Mutating a minibinder against PLP1 from Hepatospora eriocheir

Target sequence: MKNFDNDDFLKSYAQKKFNDLKSNFKEYTDEEELINKTIEGKGTLVVHFFSEEFEKCKILNKKLEEVVREYEKIEFVKINANNCPKMCKSLEIQTLPFLCVFKDGYLINSSVGFEKLGNKENIDQNSLKLFLNQIVK

Starting binder: MPRPSGEPLDPEDEEAFRIVEEVIERVDSLEALRRYMSDPENRRRFSRAMRHLALLQMKYPEYYRSPAVEKLRRLYVEARQ

Computed backbone of the complex, before any changes:
Amino acid sequence: MKNFDNDDFLKSYAQKKFNDLKSNFKEYTDEEELINKTIEGKGTLVVHFFSEEFEKCKILNKKLEEVVREYEKIEFVKINANNCPKMCKSLEIQTLPFLCVFKDGYLINSSVGFEKLGNKENIDQNSLKLFLNQIVK
Amino acid sequence: MPRPSGEPLDPEDEEAFRIVEEVIERVDSLEALRRYMSDPENRRRFSRAMRHLALLQMKYPEYYRSPAVEKLRRLYVEARQ
């Protein structure tokens, strides 16, 4: 096996995968930037409010990453709840994960925990896709 | 300008509505928006008003559906193109 060619290929492949993930499921760290994004008013935006403390948030982030490319008409973004006190107060977020849907600048839906994505304890991939399919109609 | 029905607002929300309403009253067309934005202070007011509108929509989603708010949003989007 050619070590030079393998190392260059793997580094290039990893960078491409990182860039693809970054462009398709962006994490905002600046709350004001995300607030402005929600009112730009074109297309469909799904926002995941998460915390590193909660396993359910990690699970939801992973599931969203798995379906992002299937929903090219949906922009998926995430923000750590600790970085968005104004939005958390306005949305009255008390339980994470919290998922918000903006369509053409309108807040049209939200999900607390996994309630609309499976049940209280478990996310179901088919339920997640059903939730997302209703958004794109 | 319609407000959420049936609930007293805290002072911060009431001020946010006033800020948005002031812009809505002055900006009713693309031409009016361009004239409004020619003043740097008005550009700051407009930006602040749009952030208030986003947060108000999150707390009072029915507010965002008024014809006046929908018009302002459409002008905002069109002007950025």
């Amino acid at each position: 096996m050619k070590n030079f060619d393998n190392d260059d290929f793997l580094k290039s492949y990893a960078q491409k995968k990182f860039n693809d993930l970054k462009s398709n499921f962006k994490e905002y760290t600046d709350e004001e930037e995300l607030i402005n994004k929600t009112i730009e008013g074109k297309g469909t935006l799904v926002v995941h409010f998460f915390s590193e403390e909660f396993e359910k948030c990690k699970i939801l982030n992973k599931k969203l990453e798995e379906v992002v490319r299937e929903y090219e008409k949906i922009e998926f973004v995430k923000i750590n709840a600790n970085n968005c006190p104004k939005m958390c107060k306005s949305l009255e977020i008390q339980t994470l994960p919290f998922l918000c849907v903006f369509k053409d600048g309108y807040l049209i839906n939200s999900s607390v925990g996994f309630e609309k994505l499976g049940n209280k304890e478990n996310i179901d991939q088919n339920s997640l896709k059903l939730f997302l399919n209703q958004i794109v109609k | 300008m319609p407000r959420p029905s049936g609930e007293p607002l805290d002072p911060e929300d009431e001020e946010a509505f006033r800020i948005v309403e002031e812009v809505i009253e002055r900006v009713d067309s693309l031409e009016a928006l361009r004239r409004y934005m020619s003043d740097p202070e008005n550009r700051r007011r407009f930006s602040r008003a749009m952030r208030h509108l986003a947060l108000l929509q999150m707390k009072y989603p029915e507010y965002y559906r008024s014809p006046a708010v929908e018009k302002l949003r459409r002008l905002y989007v069109e002007a950025r193109q």

Nothing here is measured: every structure and every change in binding is a computed prediction.

1. Problem: What does Arg51Lys do in the binder's helix 3? Solution: Predicted binding is essentially unchanged. Lysine keeps arginine's salt bridge to the target's Glu32 and its packing against Ile35, though it loses Asn36. Either long, positive side chain seems to serve. The starting binder remains the parent sequence.

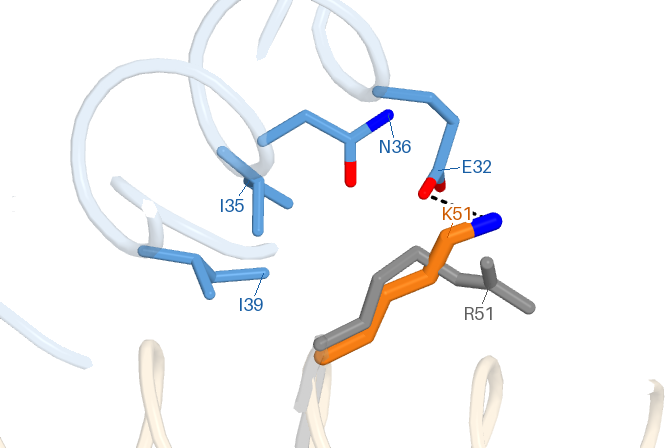
Arg51Lys near target Glu32, Ile35 and Asn36, with the old side chain gray, the new one orange and target residues blue. These views use one predicted model apiece and draw its polar contacts as dashes; the description keeps to bonds found in a majority of the models.

2. Problem: How does a mutant combining Leu55Ile and Lys59Leu (helix 3), Arg65Ile (loop) and Glu70Asp (helix 4) fare? Solution: Predicted binding is greatly reduced. In the parent sequence, Leu55 lies against the target's Ile35, Lys86 and Met87, Lys59 against Ser90, and Arg65 and Glu70 against Tyr106. The mutant cannot be placed reliably, and no single mutation can be blamed. All are dropped.

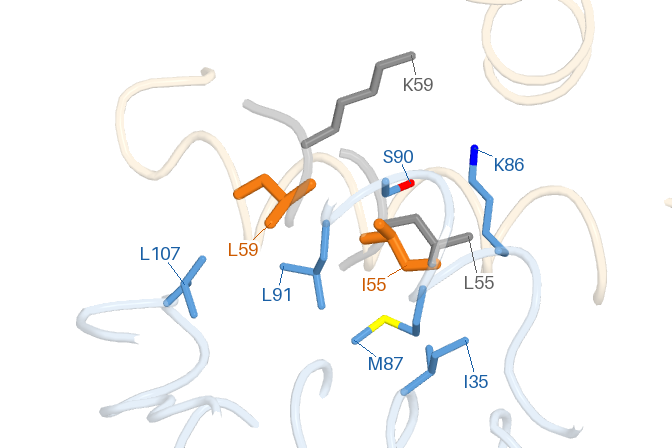
Leu55Ile and Lys59Leu near target Ile35, Lys86, Met87 and Ser90.

3. Problem: What follows from Leu55Glu alone? Solution: This mutation sharply reduces predicted binding and is discarded. Glutamate gives up leucine's contacts with the target's Ile35 and Met87 and only grazes Lys86 and Ser90. A charge probably suits this greasy patch poorly, even with a lysine nearby.

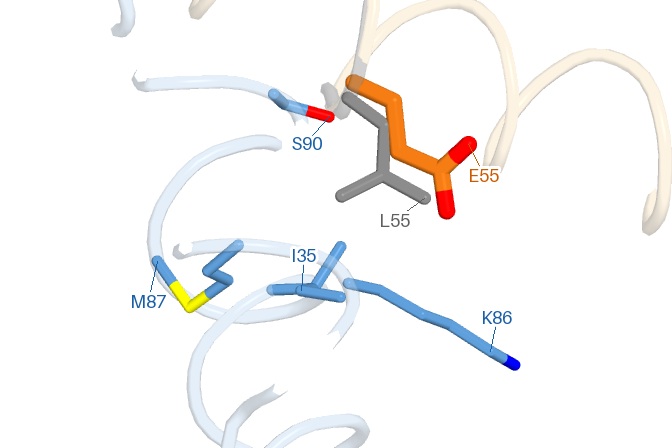
Leu55Glu near target Ile35, Lys86, Met87 and Ser90.

4. Problem: And Leu55Asp? Solution: Predicted binding is much reduced, and no dependable binding arrangement emerges. Aspartate is short and charged, so it presumably cannot replace leucine's hydrophobic contact with the target's Ile35 and Met87. Leu55 stays.

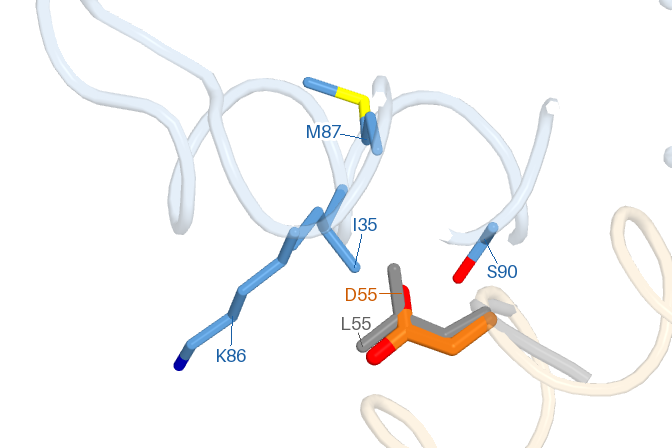
Leu55Asp, overlaid on the parent's pose, near target Ile35 and Met87.

5. Problem: What happens with Arg51Leu, Ala54Asp, Glu70Lys and Arg80Lys together? Solution: Predicted binding is reduced, and the binder sits differently. Leu51 meets the target's Ile35, Thr38, Ile39 and Phe102 but cannot bridge to Glu32. Position 54 leaves Ile39 to hydrogen-bond with the Leu107 backbone, and Lys70 lets go of Tyr106. Lys80 trades a salt bridge with Glu40 for backbone hydrogen bonds to Ile39 and Asp104. The new contacts apparently do not repay the losses, and the parent sequence stands.

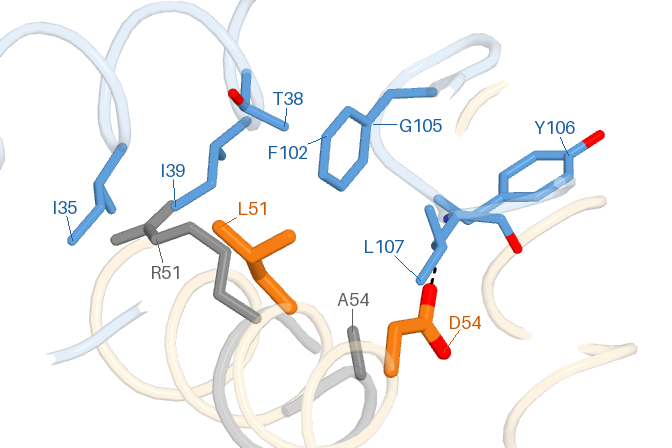
Arg51Leu and Ala54Asp near target Ile35, Ile39 and Leu107, with the parent overlaid on the mutant's pose.

6. Problem: What is the effect of Ala54Lys in helix 3? Solution: A large reduction in predicted binding rules it out. Alanine rests against the target's Ile39, whereas the mutant finds no convincing placement. A long, charged side chain likely fits badly against this hydrophobic residue.

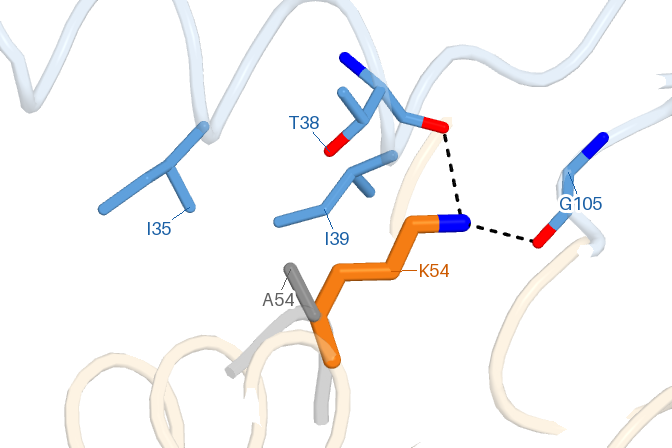
Ala54Lys near target Ile35, Thr38, Ile39 and Gly105.

7. Problem: How does Glu70Gln compare? Solution: Predicted binding is about the same. Glutamine still lies against the target's Tyr106 and adds a hydrogen bond to it, while the binder's Met58 shifts from Met87 and Phe102 toward Leu107. The negative charge appears dispensable, but the mutation is not adopted.

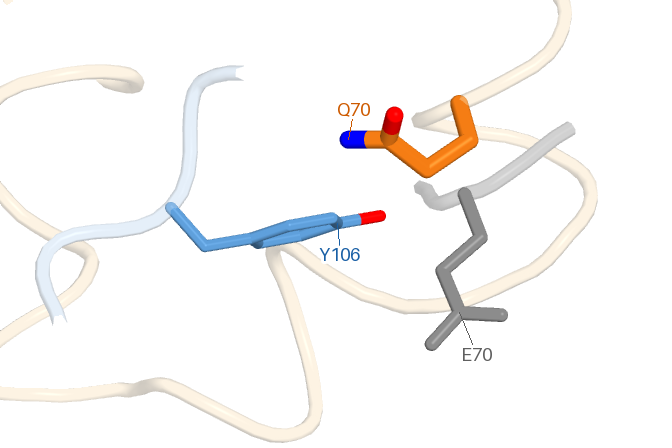
Glu70Gln beside target Tyr106.

8. Problem: What does Ala68Glu do in helix 4? Solution: Predicted binding is improved, and this mutant becomes the parent sequence. Neither side chain makes lasting contact with the target, and the binder's Gln57 loses its packing against target Tyr106, so the contacts do not explain the gain.

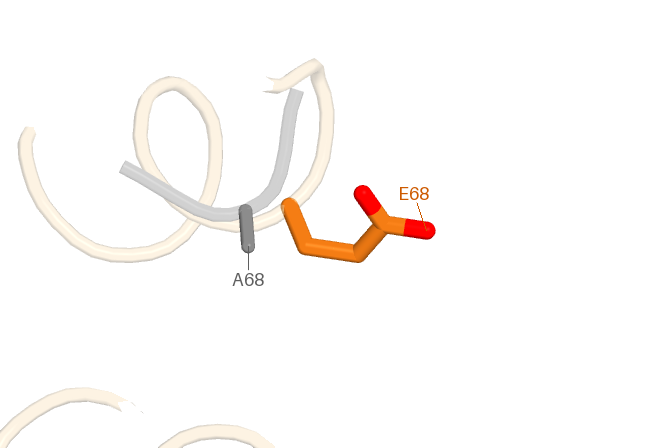
Ala68Glu, with the parent overlaid on the mutant's pose and no target residue close enough to draw.

9. Problem: What comes of Asp13Ser in helix 1? Solution: The mutation improves predicted binding and is carried forward. Neither aspartate nor serine holds on to the target. The binder's Leu55 gains contact with target Ser90, but how this relates to the mutation is unclear.

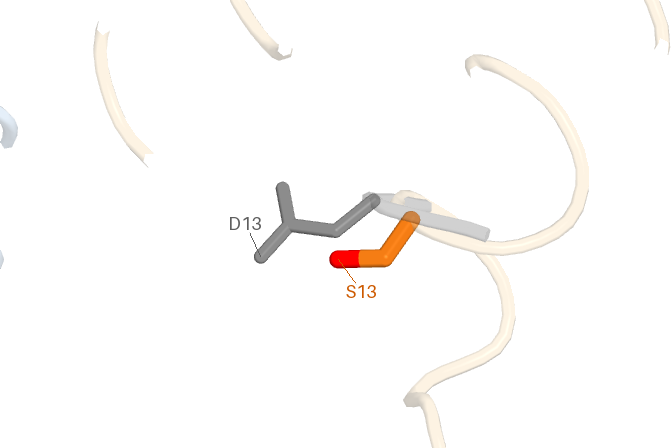
Asp13Ser, with no target residue close enough to draw.

10. Problem: How do Glu22Arg (helix 1), Tyr63Phe and Arg65Phe (loop) and Glu78Ala (helix 4) act together? Solution: Improved predicted binding makes this the new parent sequence. Phe65 lies against the target's Tyr106, as arginine did, and adds a hydrogen bond through its own backbone, while Phe63 brushes the same tyrosine. The binder's Gln57 now touches Tyr106 and Leu107 and hydrogen-bonds to the Leu107 backbone. Positions 22 and 78 make no lasting contact. Aromatic packing may help, but no mutation can be credited alone.

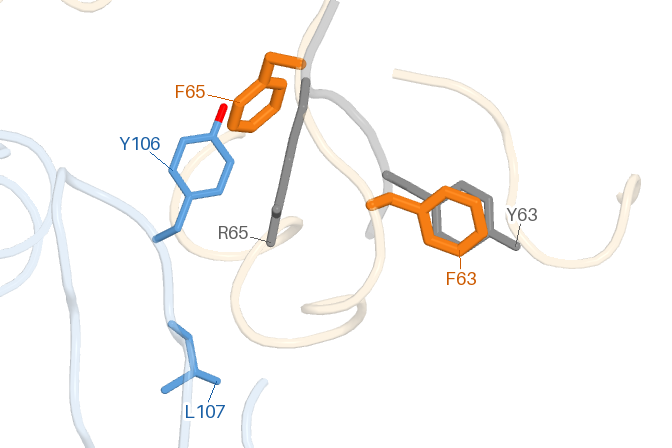
Arg65Phe and Tyr63Phe near target Tyr106 and Leu107.

11. Problem: What results from Gln57Val, Lys59Thr, Phe65Leu and Arg74Tyr? Solution: Predicted binding is heavily reduced, so none is kept. Val57 still touches the target's Tyr106, but its side chain cannot hydrogen-bond to the Leu107 backbone. Leu65 keeps the backbone hydrogen bond to Tyr106 without the packing. Tyr74, in helix 4, loses arginine's hydrogen bonds to the Ile39 and Glu40 backbone. Thr59 gains one to Ser90, which seemingly cannot offset these combined losses.

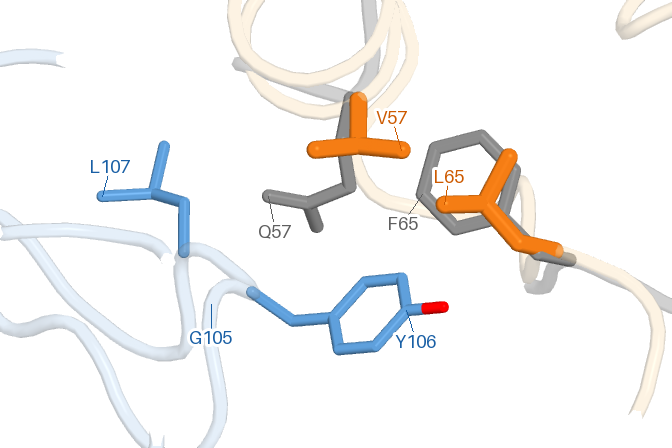
Gln57Val and Phe65Leu near target Gly105, Tyr106 and Leu107.

12. Problem: What about Leu55Phe? Solution: Predicted binding is strongly reduced, with no trustworthy model of the complex. Leucine nestles among the target's Ile35, Lys86, Met87 and Ser90. Phenylalanine is hydrophobic too, but its ring may be too bulky, suggesting that shape also matters. Leucine is retained.

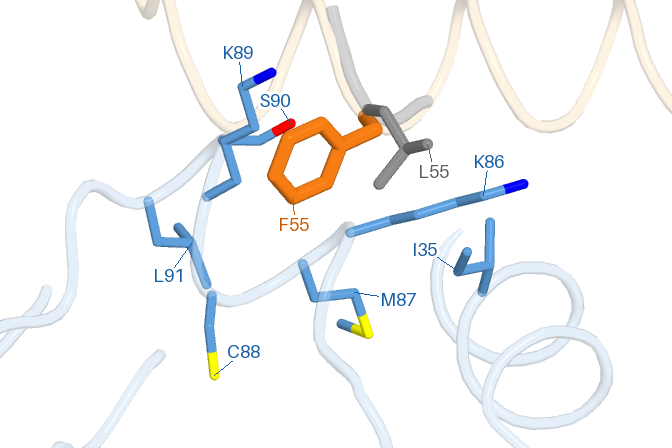
Leu55Phe, overlaid on the parent's pose, near target Ile35, Met87 and Ser90.

13. Problem: How does the mutant with Arg51Asn, Gln57Leu, Glu70Lys and Arg80Asp perform? Solution: Predicted binding is far reduced, and the set is rejected. Asn51 hydrogen-bonds to the target's Asn36 but forfeits the Glu32 salt bridge. Leu57 leaves Tyr106 and Leu107 and only skims Ile39. Lys70 loses Tyr106, and Asp80 loses Asn36. These losses probably add up, though their shares are unknown.

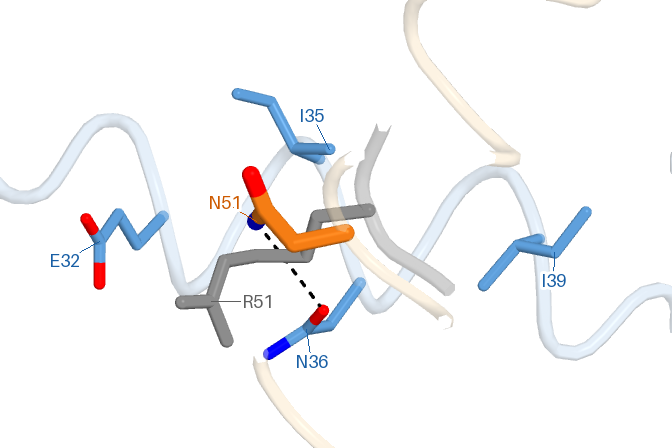
Arg51Asn near target Glu32, Ile35 and Asn36.

14. Problem: What does the reversion Phe63Tyr do? Solution: It leaves predicted binding nearly unchanged. Either ring makes only glancing contact with the target's Tyr106, so Tyr63Phe probably contributed little to mutant 10. Phe63 stays.

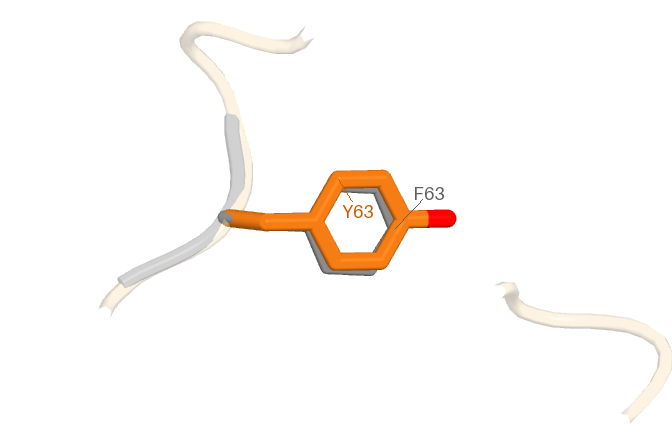
Phe63Tyr, with no target residue close enough to draw.

15. Problem: How does Leu55Glu behave in the current parent sequence? Solution: Predicted binding is again greatly reduced, and the mutant has no reliable placement. The accumulated mutations do not seem to make up for a charge facing the target's Ile35 and Met87, so Leu55 remains.

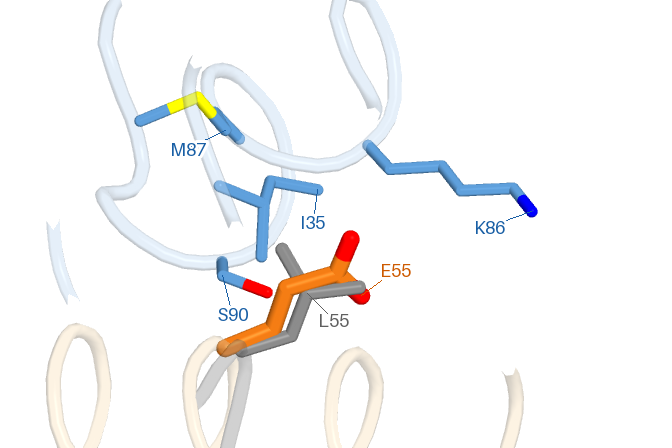
Leu55Glu, overlaid on the parent's pose, near target Ile35, Lys86 and Met87.

16. Problem: What does Glu70Thr change? Solution: Predicted binding holds roughly steady. The shorter threonine loses glutamate's hydrogen bond to the target's Tyr106 and scarcely reaches it, and the binder's Arg74 loses its hydrogen bonds to the Ile39 and Glu40 backbone. These contacts appear dispensable here. The parent sequence is kept.

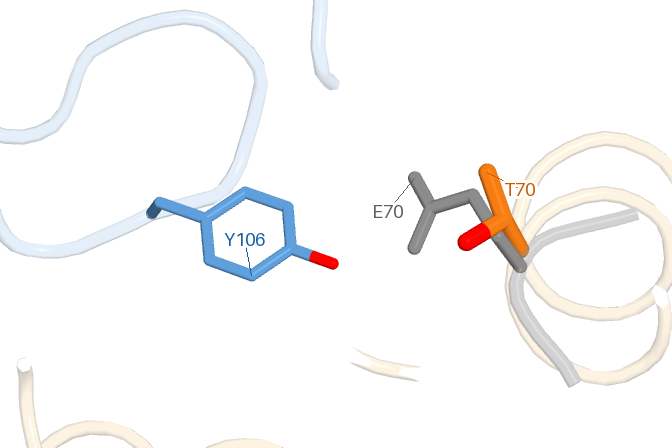
Glu70Thr beside target Tyr106.

The best design is mutant 10, which carries Asp13Ser, Glu22Arg, Tyr63Phe, Arg65Phe, Ala68Glu and Glu78Ala. Its predicted binding is much improved over the start, and its interface is modelled with confidence.

Final binder: MPRPSGEPLDPESEEAFRIVERVIERVDSLEALRRYMSDPENRRRFSRAMRHLALLQMKYPEFYFSPEVEKLRRLYVAARQ

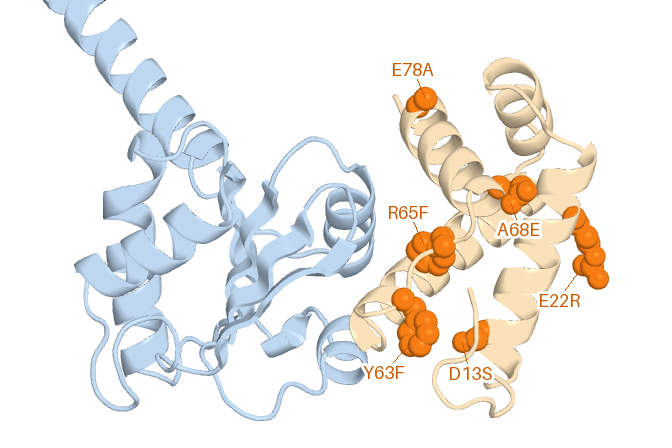
The final complex, with the target pale blue, the binder pale orange and side chains that differ from the start as orange spheres.

The predictions favor a binder whose helix 3 presents well-fitted hydrophobic side chains: Leu55 against the target's Ile35 and Met87, and a small Ala54 against Ile39. Met58, never mutated, lies against the target's Thr38, Met87, Leu91 and Phe102. Binder position 51 accepts arginine or lysine opposite target Glu32. At the target's Tyr106 and Leu107, the favored design offers a hydrogen-bonding Gln57 and an aromatic Phe65, although these positions and the Glu32 salt bridge were only altered to any effect in combinations. Binder position 70 tolerates glutamate, glutamine or threonine, and position 63 either phenylalanine or tyrosine. Glu68 and Ser13 improve predicted binding without lasting target contacts. Above all, the predictions argue against an acidic residue or a bulky ring at binder position 55, and against lysine at 54.